# Shaping a nanobody against a bacterial addiction module toxin

How do you hold a surface that is both greasy and polar? This site on a bacterial addiction module toxin mixes aromatic and aliphatic side chains with acidic groups and exposed backbone. A binder has to cover the hydrophobic parts while giving partners to the polar atoms it buries.

Here is the target: MYQVKFTSAFKKSYKRIKKRGLEMALLDEVIEKLRLGQTLEEKYRDHELKGNFVGFRECHIKPDWLLIYLIEDDILTLTLADTGSHADLFKM

And here is our starting nanobody: QVQLQESGGGLVQAGGSLRLSCAASGNTSSINKMGWYRQAPGKEREFVAGILDVSTEYADSVKGRFTISRDNAKNTVYLQMNSLKPEDTAVYYCAALVLRRNQTYWGQGTQVTVSS

Structure prediction before any mutation:
């Protein structure tokens, strides 16, 4: 459905959380649902972001494991912007 | 598109204080994250402090001693550094991340030297 793109921030964060030993299959499952244009189940608490992140969305892989992403329907693109714990998201 | 300029570095005795400033110019409304990093000779650049909207986070080595803040009207981020130690000696870099452009912008850096 969507073409998937990754930011450099997402790639760095992905490596960090994988090295930490988190279950990456959980993140991959959510990414696939988003790629297919599926509505996320309520447990993921998917929502719009505001302020400095206006236009982006956030969902929870787990309570303290976030995925920040952007959907651009006009170009059918899903951009994976960042991931990790709330503390991880302060890093660049 | 985004330019960052640090200031406020210098030489200070252990136990002293400094306040760093980072003025952002250009397309500043697109910035998602801002923060401070530092790099000592022969070491990798390391995270010091970050600010997301109103939330802040610090490296463990500086918690309780350093404070990051922002003045949105001036597009400026500050790092108040108290109780400085020789181990804090480094070049301090301001950073800004614009996710929509997949781009991190860095300042030129400002030297902080803490003498014992």

All the structures are models, so every effect on binding is a prediction rather than a measurement. Numbering runs sequentially along each chain, not by an antibody scheme. Substitutions are always in the binder, and each variant is compared with the template, our best design so far.

## N32S/L52F/N102Q

We begin with N32S/L52F/N102Q, which is predicted to diminish binding sharply. In the template, N32 in CDR1 hydrogen-bonds to the backbone of target N52, L52 in CDR2 nestles against target F53, L89 and F90, and N102 in CDR3 bonds to target S8. The variant has no reliable placement, and we cannot single out a cause.

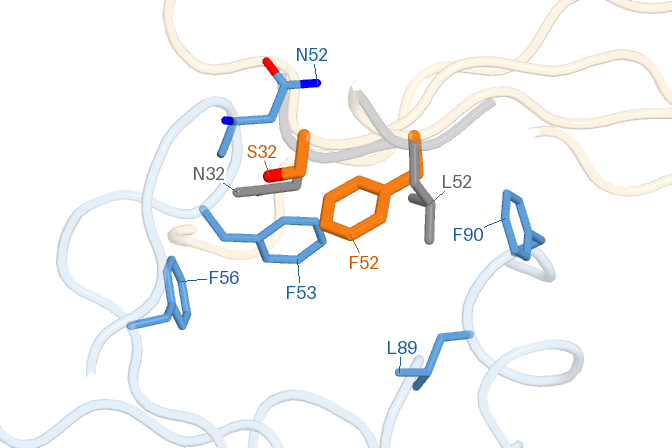
L52F and N32S overlaid on the template pose near target N52, F53, L89 and F90, with old side chains gray, new ones orange and target residues blue. Throughout, dashed lines are the polar contacts of just the one model drawn; a bond that most other predictions lack is treated as absent in the text.

## L52P/T104L

With L52P/T104L, predicted affinity is far lower. T104 in CDR3 only grazes target M92, whereas L52 sits in a hydrophobic cluster. No convincing complex forms, perhaps because proline shortens that side chain and constrains the loop.

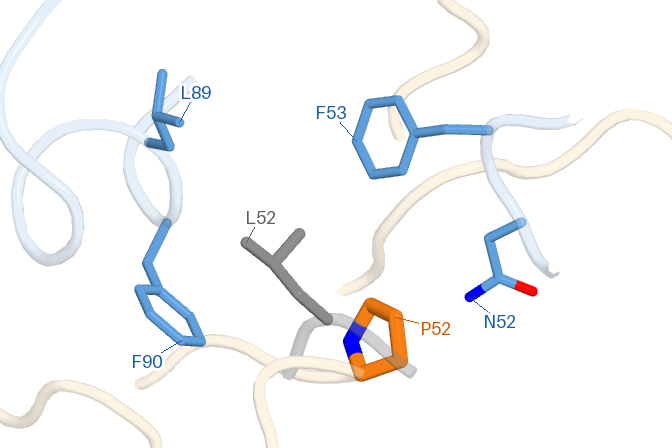
L52P overlaid on the template pose beside target F53, L89 and F90.

## I31T/L99I

The calculation strongly disfavors I31T/L99I. I31 in CDR1 is peripheral, but L99 in CDR3 lies against target F53, F56 and A81. Isoleucine branches closer to the backbone and may fit poorly there, though the variant yields no dependable structure to check.

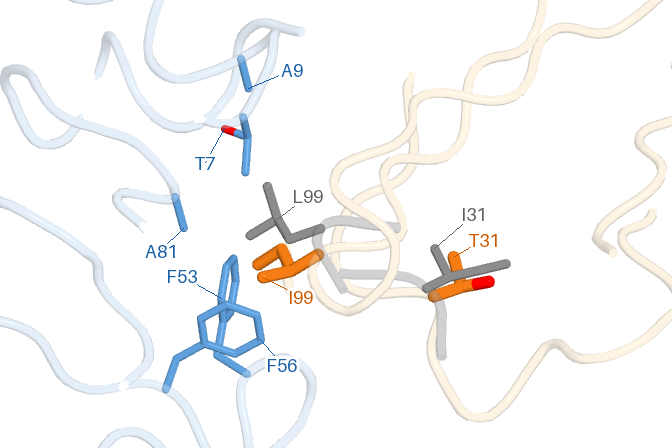
L99I and I31T overlaid on the template pose near target F53, F56 and A81.

## N32S/L99I

For N32S/L99I, the modelled interaction gets much weaker, and the pose is uncertain. Serine may fall short of the target N52 backbone that asparagine reaches. Both substitutions have appeared before, but neither alone.

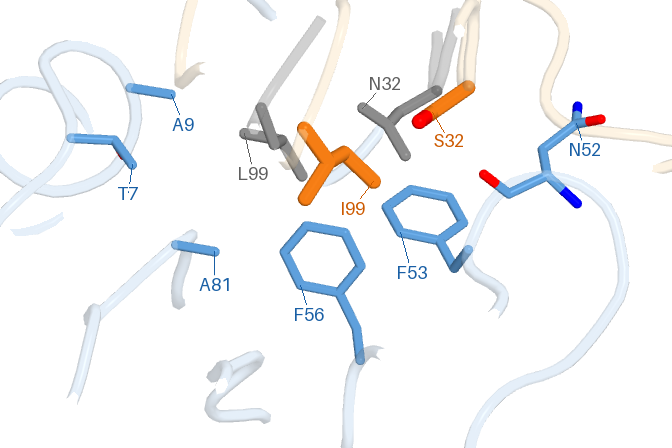
L99I and N32S overlaid on the template pose near target N52, F53 and F56.

## K33F/D53R/S55V

K33F/D53R/S55V is computed to be very unfavorable. K33 in CDR1 forms a salt bridge with target D82 and bonds to the backbone of target L89 and K91. Phenylalanine can do neither, which may explain the unresolved pose, although the CDR2 changes near target N52 and F90 could contribute.

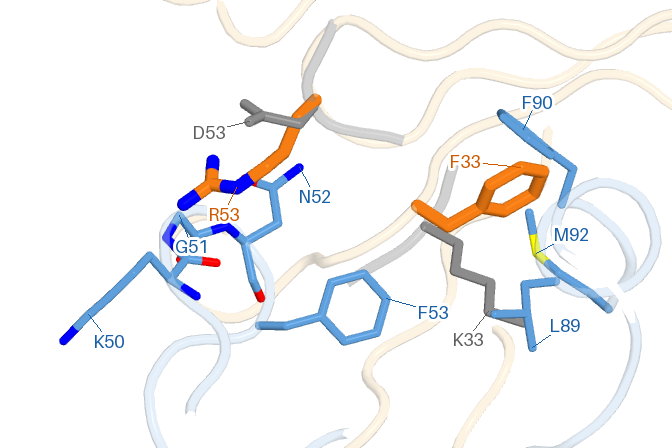
K33F and D53R overlaid on the template pose near target N52, F53, L89 and M92.

## L52I/R100M

Predicted affinity drops steeply with L52I/R100M. R100 in CDR3 rests on target F56 and L70 and bonds to the backbone of target V54. Methionine lacks that side-chain donor, while isoleucine reshapes the contact at binder position 52. Either could explain why no trustworthy pose emerges.

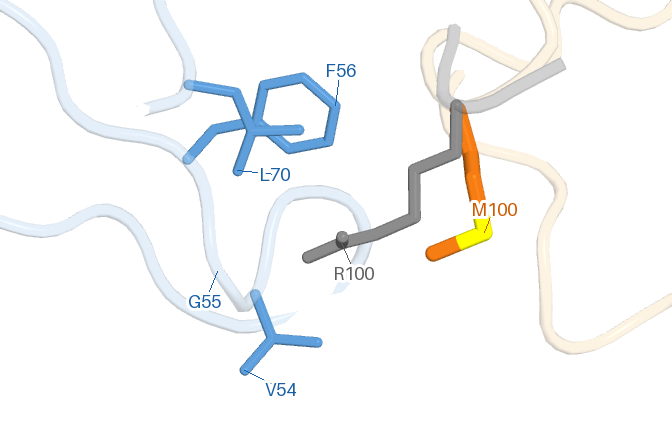
R100M overlaid on the template pose beside target V54, F56 and L70.

## I51L/L99F

I51L/L99F is predicted to boost binding. F99 keeps leucine's contacts with target F53, F56 and A81 and extends to target D82, while position 51 in CDR2 still just skims target F90. Binder I31 and N32 also gain backbone hydrogen bonds to target N52. A ring among aromatic neighbours is the plausible explanation, though it is not isolated. This becomes the template.

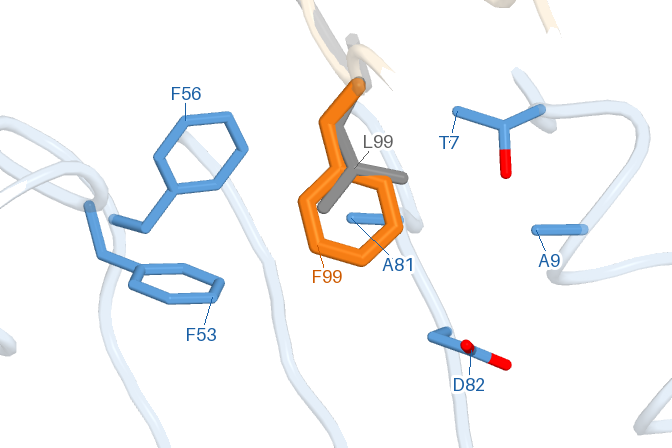
L99F beside target F53, F56, A81 and D82.

## T56V/A95V

T56V/A95V is heavily disfavored by the calculation. A95 in CDR3 touches target M92, and T56 in CDR2 brushes target F90. Neither valine keeps a stable contact, the binder shifts, and the newly gained bonds to target N52 disappear. Position 95 may have little spare room.

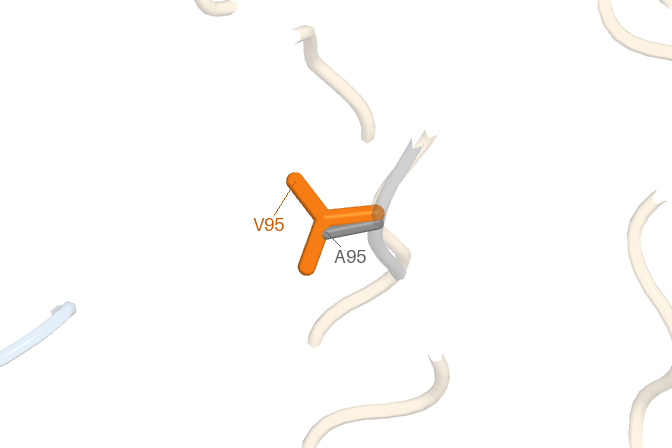
A95V with the old binder overlaid on the new pose, and no target residue close enough to draw.

## K33A/E57G/N102D

With K33A/E57G/N102D, the modelled interaction weakens greatly. Alanine removes the lysine's salt bridge and hydrogen bonds, glycine removes a CDR2 side chain lying against target F90, and aspartate puts a charge beside target S8. No credible pose remains to separate these effects.

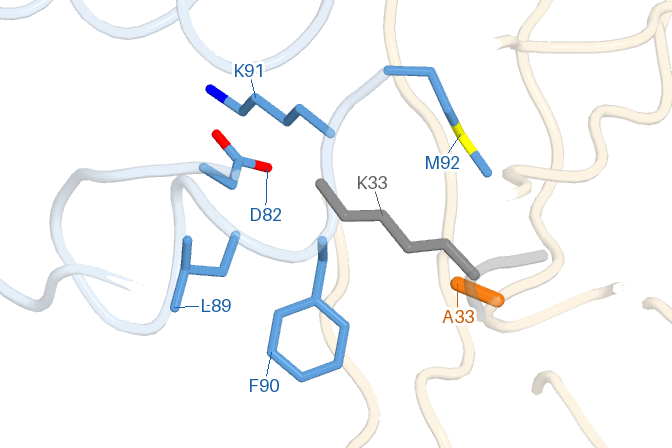
K33A overlaid on the template pose beside target D82, L89, K91 and M92.

## I31T/G50H

I31T/G50H gives much lower predicted affinity, without a settled pose. I31 bonds to target N52 through its backbone, which threonine could also do. G50 in CDR2 lies near target F90, so I suspect that histidine crowds the interface.

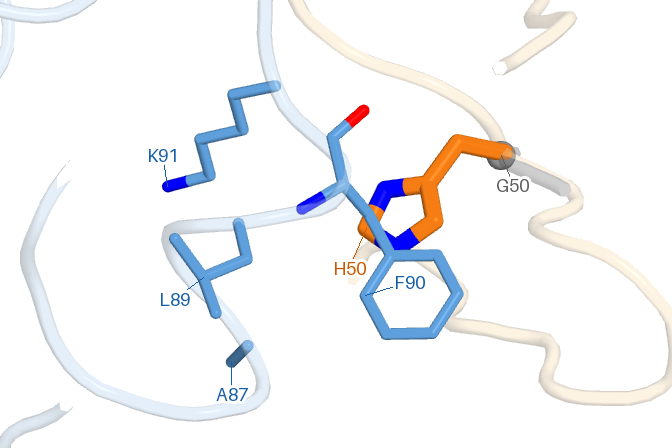
G50H overlaid on the template pose near target A87, L89 and F90.

## S55N/T56V

S55N/T56V is computed to be favorable. N55 leans on target F90 as serine did, and V56 remains marginal, so the contacts do not explain the gain. Since T56V is tolerated here, A95V is the likelier source of the earlier shift. We carry both substitutions forward.

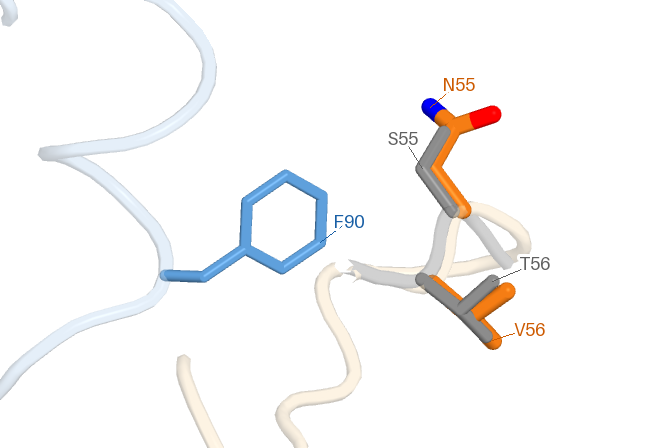
S55N and T56V beside target F90.

## R100I/T104L

R100I/T104L is predicted to diminish binding greatly. I100 still covers target F56 and L70 but loses the hydrogen bond to target V54. L104 now presses against target M92, and F99 reaches target A9. Apparently, extra hydrophobic contact does not compensate for the lost polar one.

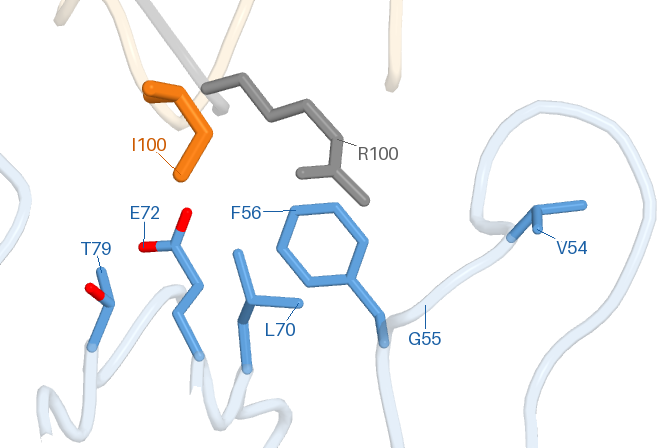
R100I beside target V54, F56 and L70.

## L51W/R100L

For L51W/R100L, predicted affinity is lower. W51 stays marginal near target F90, while L100 keeps the hydrophobic contacts and again gives up the bond to target V54. F99 gains target A9, but N102 loses a hydrogen bond to target S8. The pattern suggests that arginine's polar tip matters.

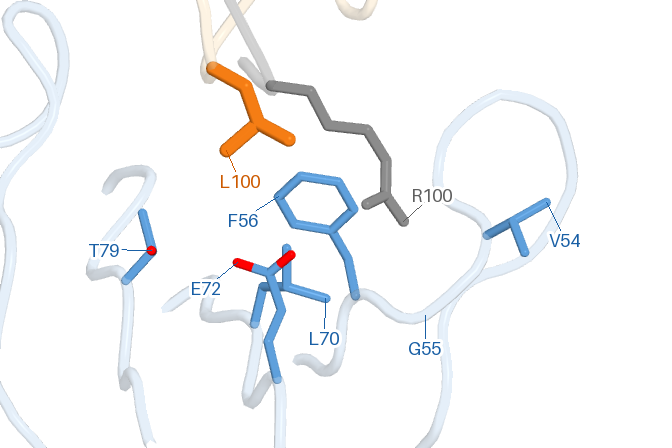
R100L beside target V54, F56 and L70.

## D53K/R101L/N102D

The modelled interaction gets stronger with D53K/R101L/N102D. Where D53 hardly meets the target, K53 lies along target L49 and F53 and forms a salt bridge with target E58. D102 preserves the contacts with target T7 and S8, position 101 in CDR3 has no lasting contact before or after, and framework Y37 loses some packing against target M92. The lysine is the likeliest contributor, although we cannot separate the three. This is our new template.

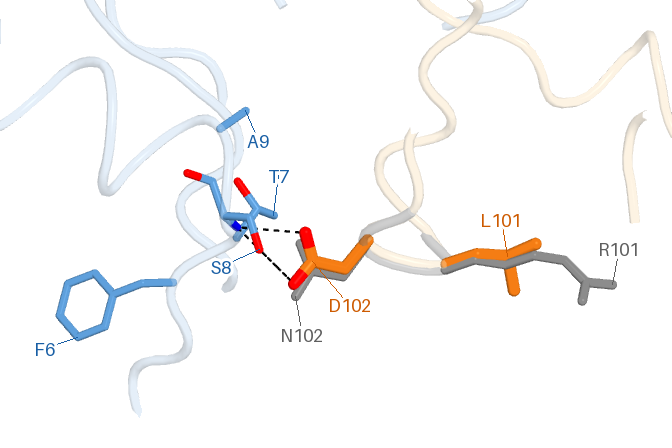
N102D and R101L near target F6, T7, S8 and A9.

## N32Q/G50L

The calculation disfavors N32Q/G50L by a wide margin. Glutamine may overshoot the backbone of target N52, and leucine adds bulk near target F90. With no well-defined complex, both explanations stay open.

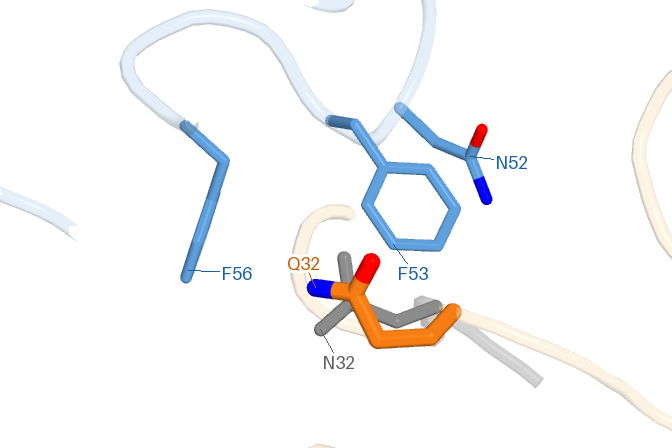
N32Q overlaid on the template pose beside target N52, F53 and F56.

## E57Y/F99N/R100I

E57Y/F99N/R100I is computed to be highly unfavorable. It puts a polar amide against target F53 and F56, removes the side chain that bonds to target V54, and adds a large ring beside target F90. The binder's placement becomes uncertain, plausibly from the combined disruption.

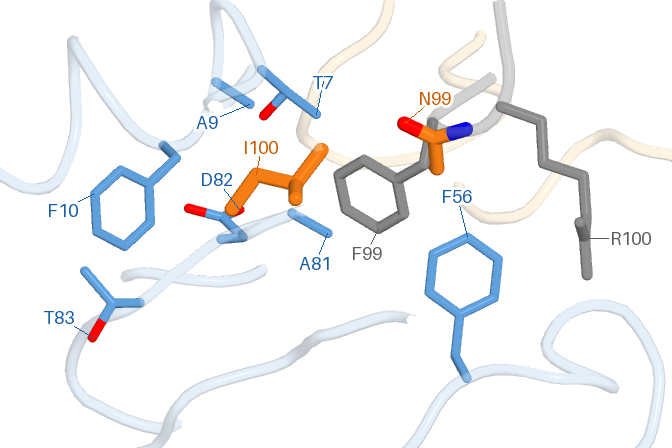
R100I and F99N overlaid on the template pose near target F56, A81 and D82.

## G50I/L97Y

Predicted affinity falls a long way with G50I/L97Y, and the pose is unreliable. L97 in CDR3 contacts target M92, where tyrosine may be too large. Isoleucine, like the other replacements for G50, may crowd the space near target F90.

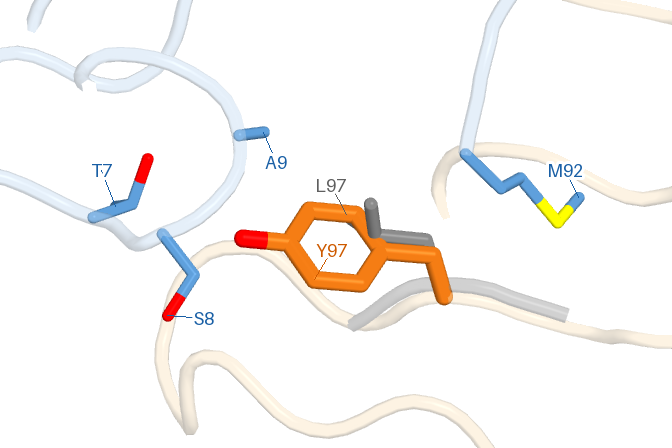
L97Y overlaid on the template pose near target T7, S8, A9 and M92.

## What this target wants

The best design carries I51L/D53K/S55N/T56V/L99F/R101L/N102D. Its modelled interface is confident, and its predicted binding is far stronger than at the start.

Its sequence is: QVQLQESGGGLVQAGGSLRLSCAASGNTSSINKMGWYRQAPGKEREFVAGLLKVNVEYADSVKGRFTISRDNAKNTVYLQMNSLKPEDTAVYYCAALVFRLDQTYWGQGTQVTVSS

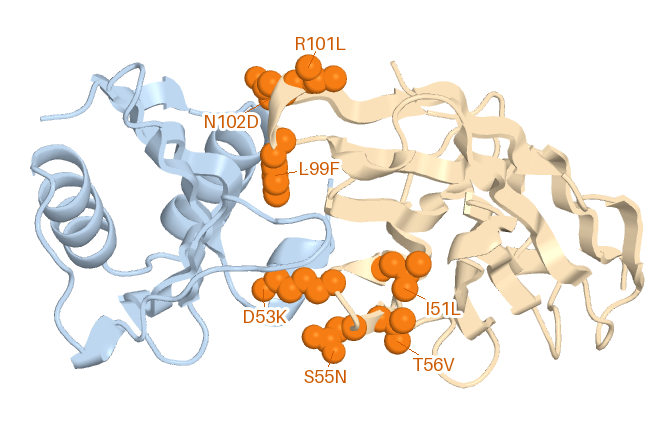
The final complex, with the target pale blue, the binder pale orange and side chains that differ from the start as orange spheres.

The predictions favor a hydrophobic centre: binder F99 against target F53 and F56, L52 against target F53, L89 and F90, and compact A95 and L97 around target M92. Framework F47, with N55 and E57, covers target F90.

Around that centre, they favor well-placed polar groups. Binder K33 and K53 pair with target D82 and E58. N32, Y37 and R100 bond to the target backbone at N52, M92 and V54, and aspartate or asparagine at binder position 102 engages target S8.

The calculations argue against bulk at binder positions 50, 95 and 97, hydrophobic replacements for K33 or R100, isoleucine or asparagine at 99, and reshaping N32 or L52. These changes always come with others, so each warning is an inference.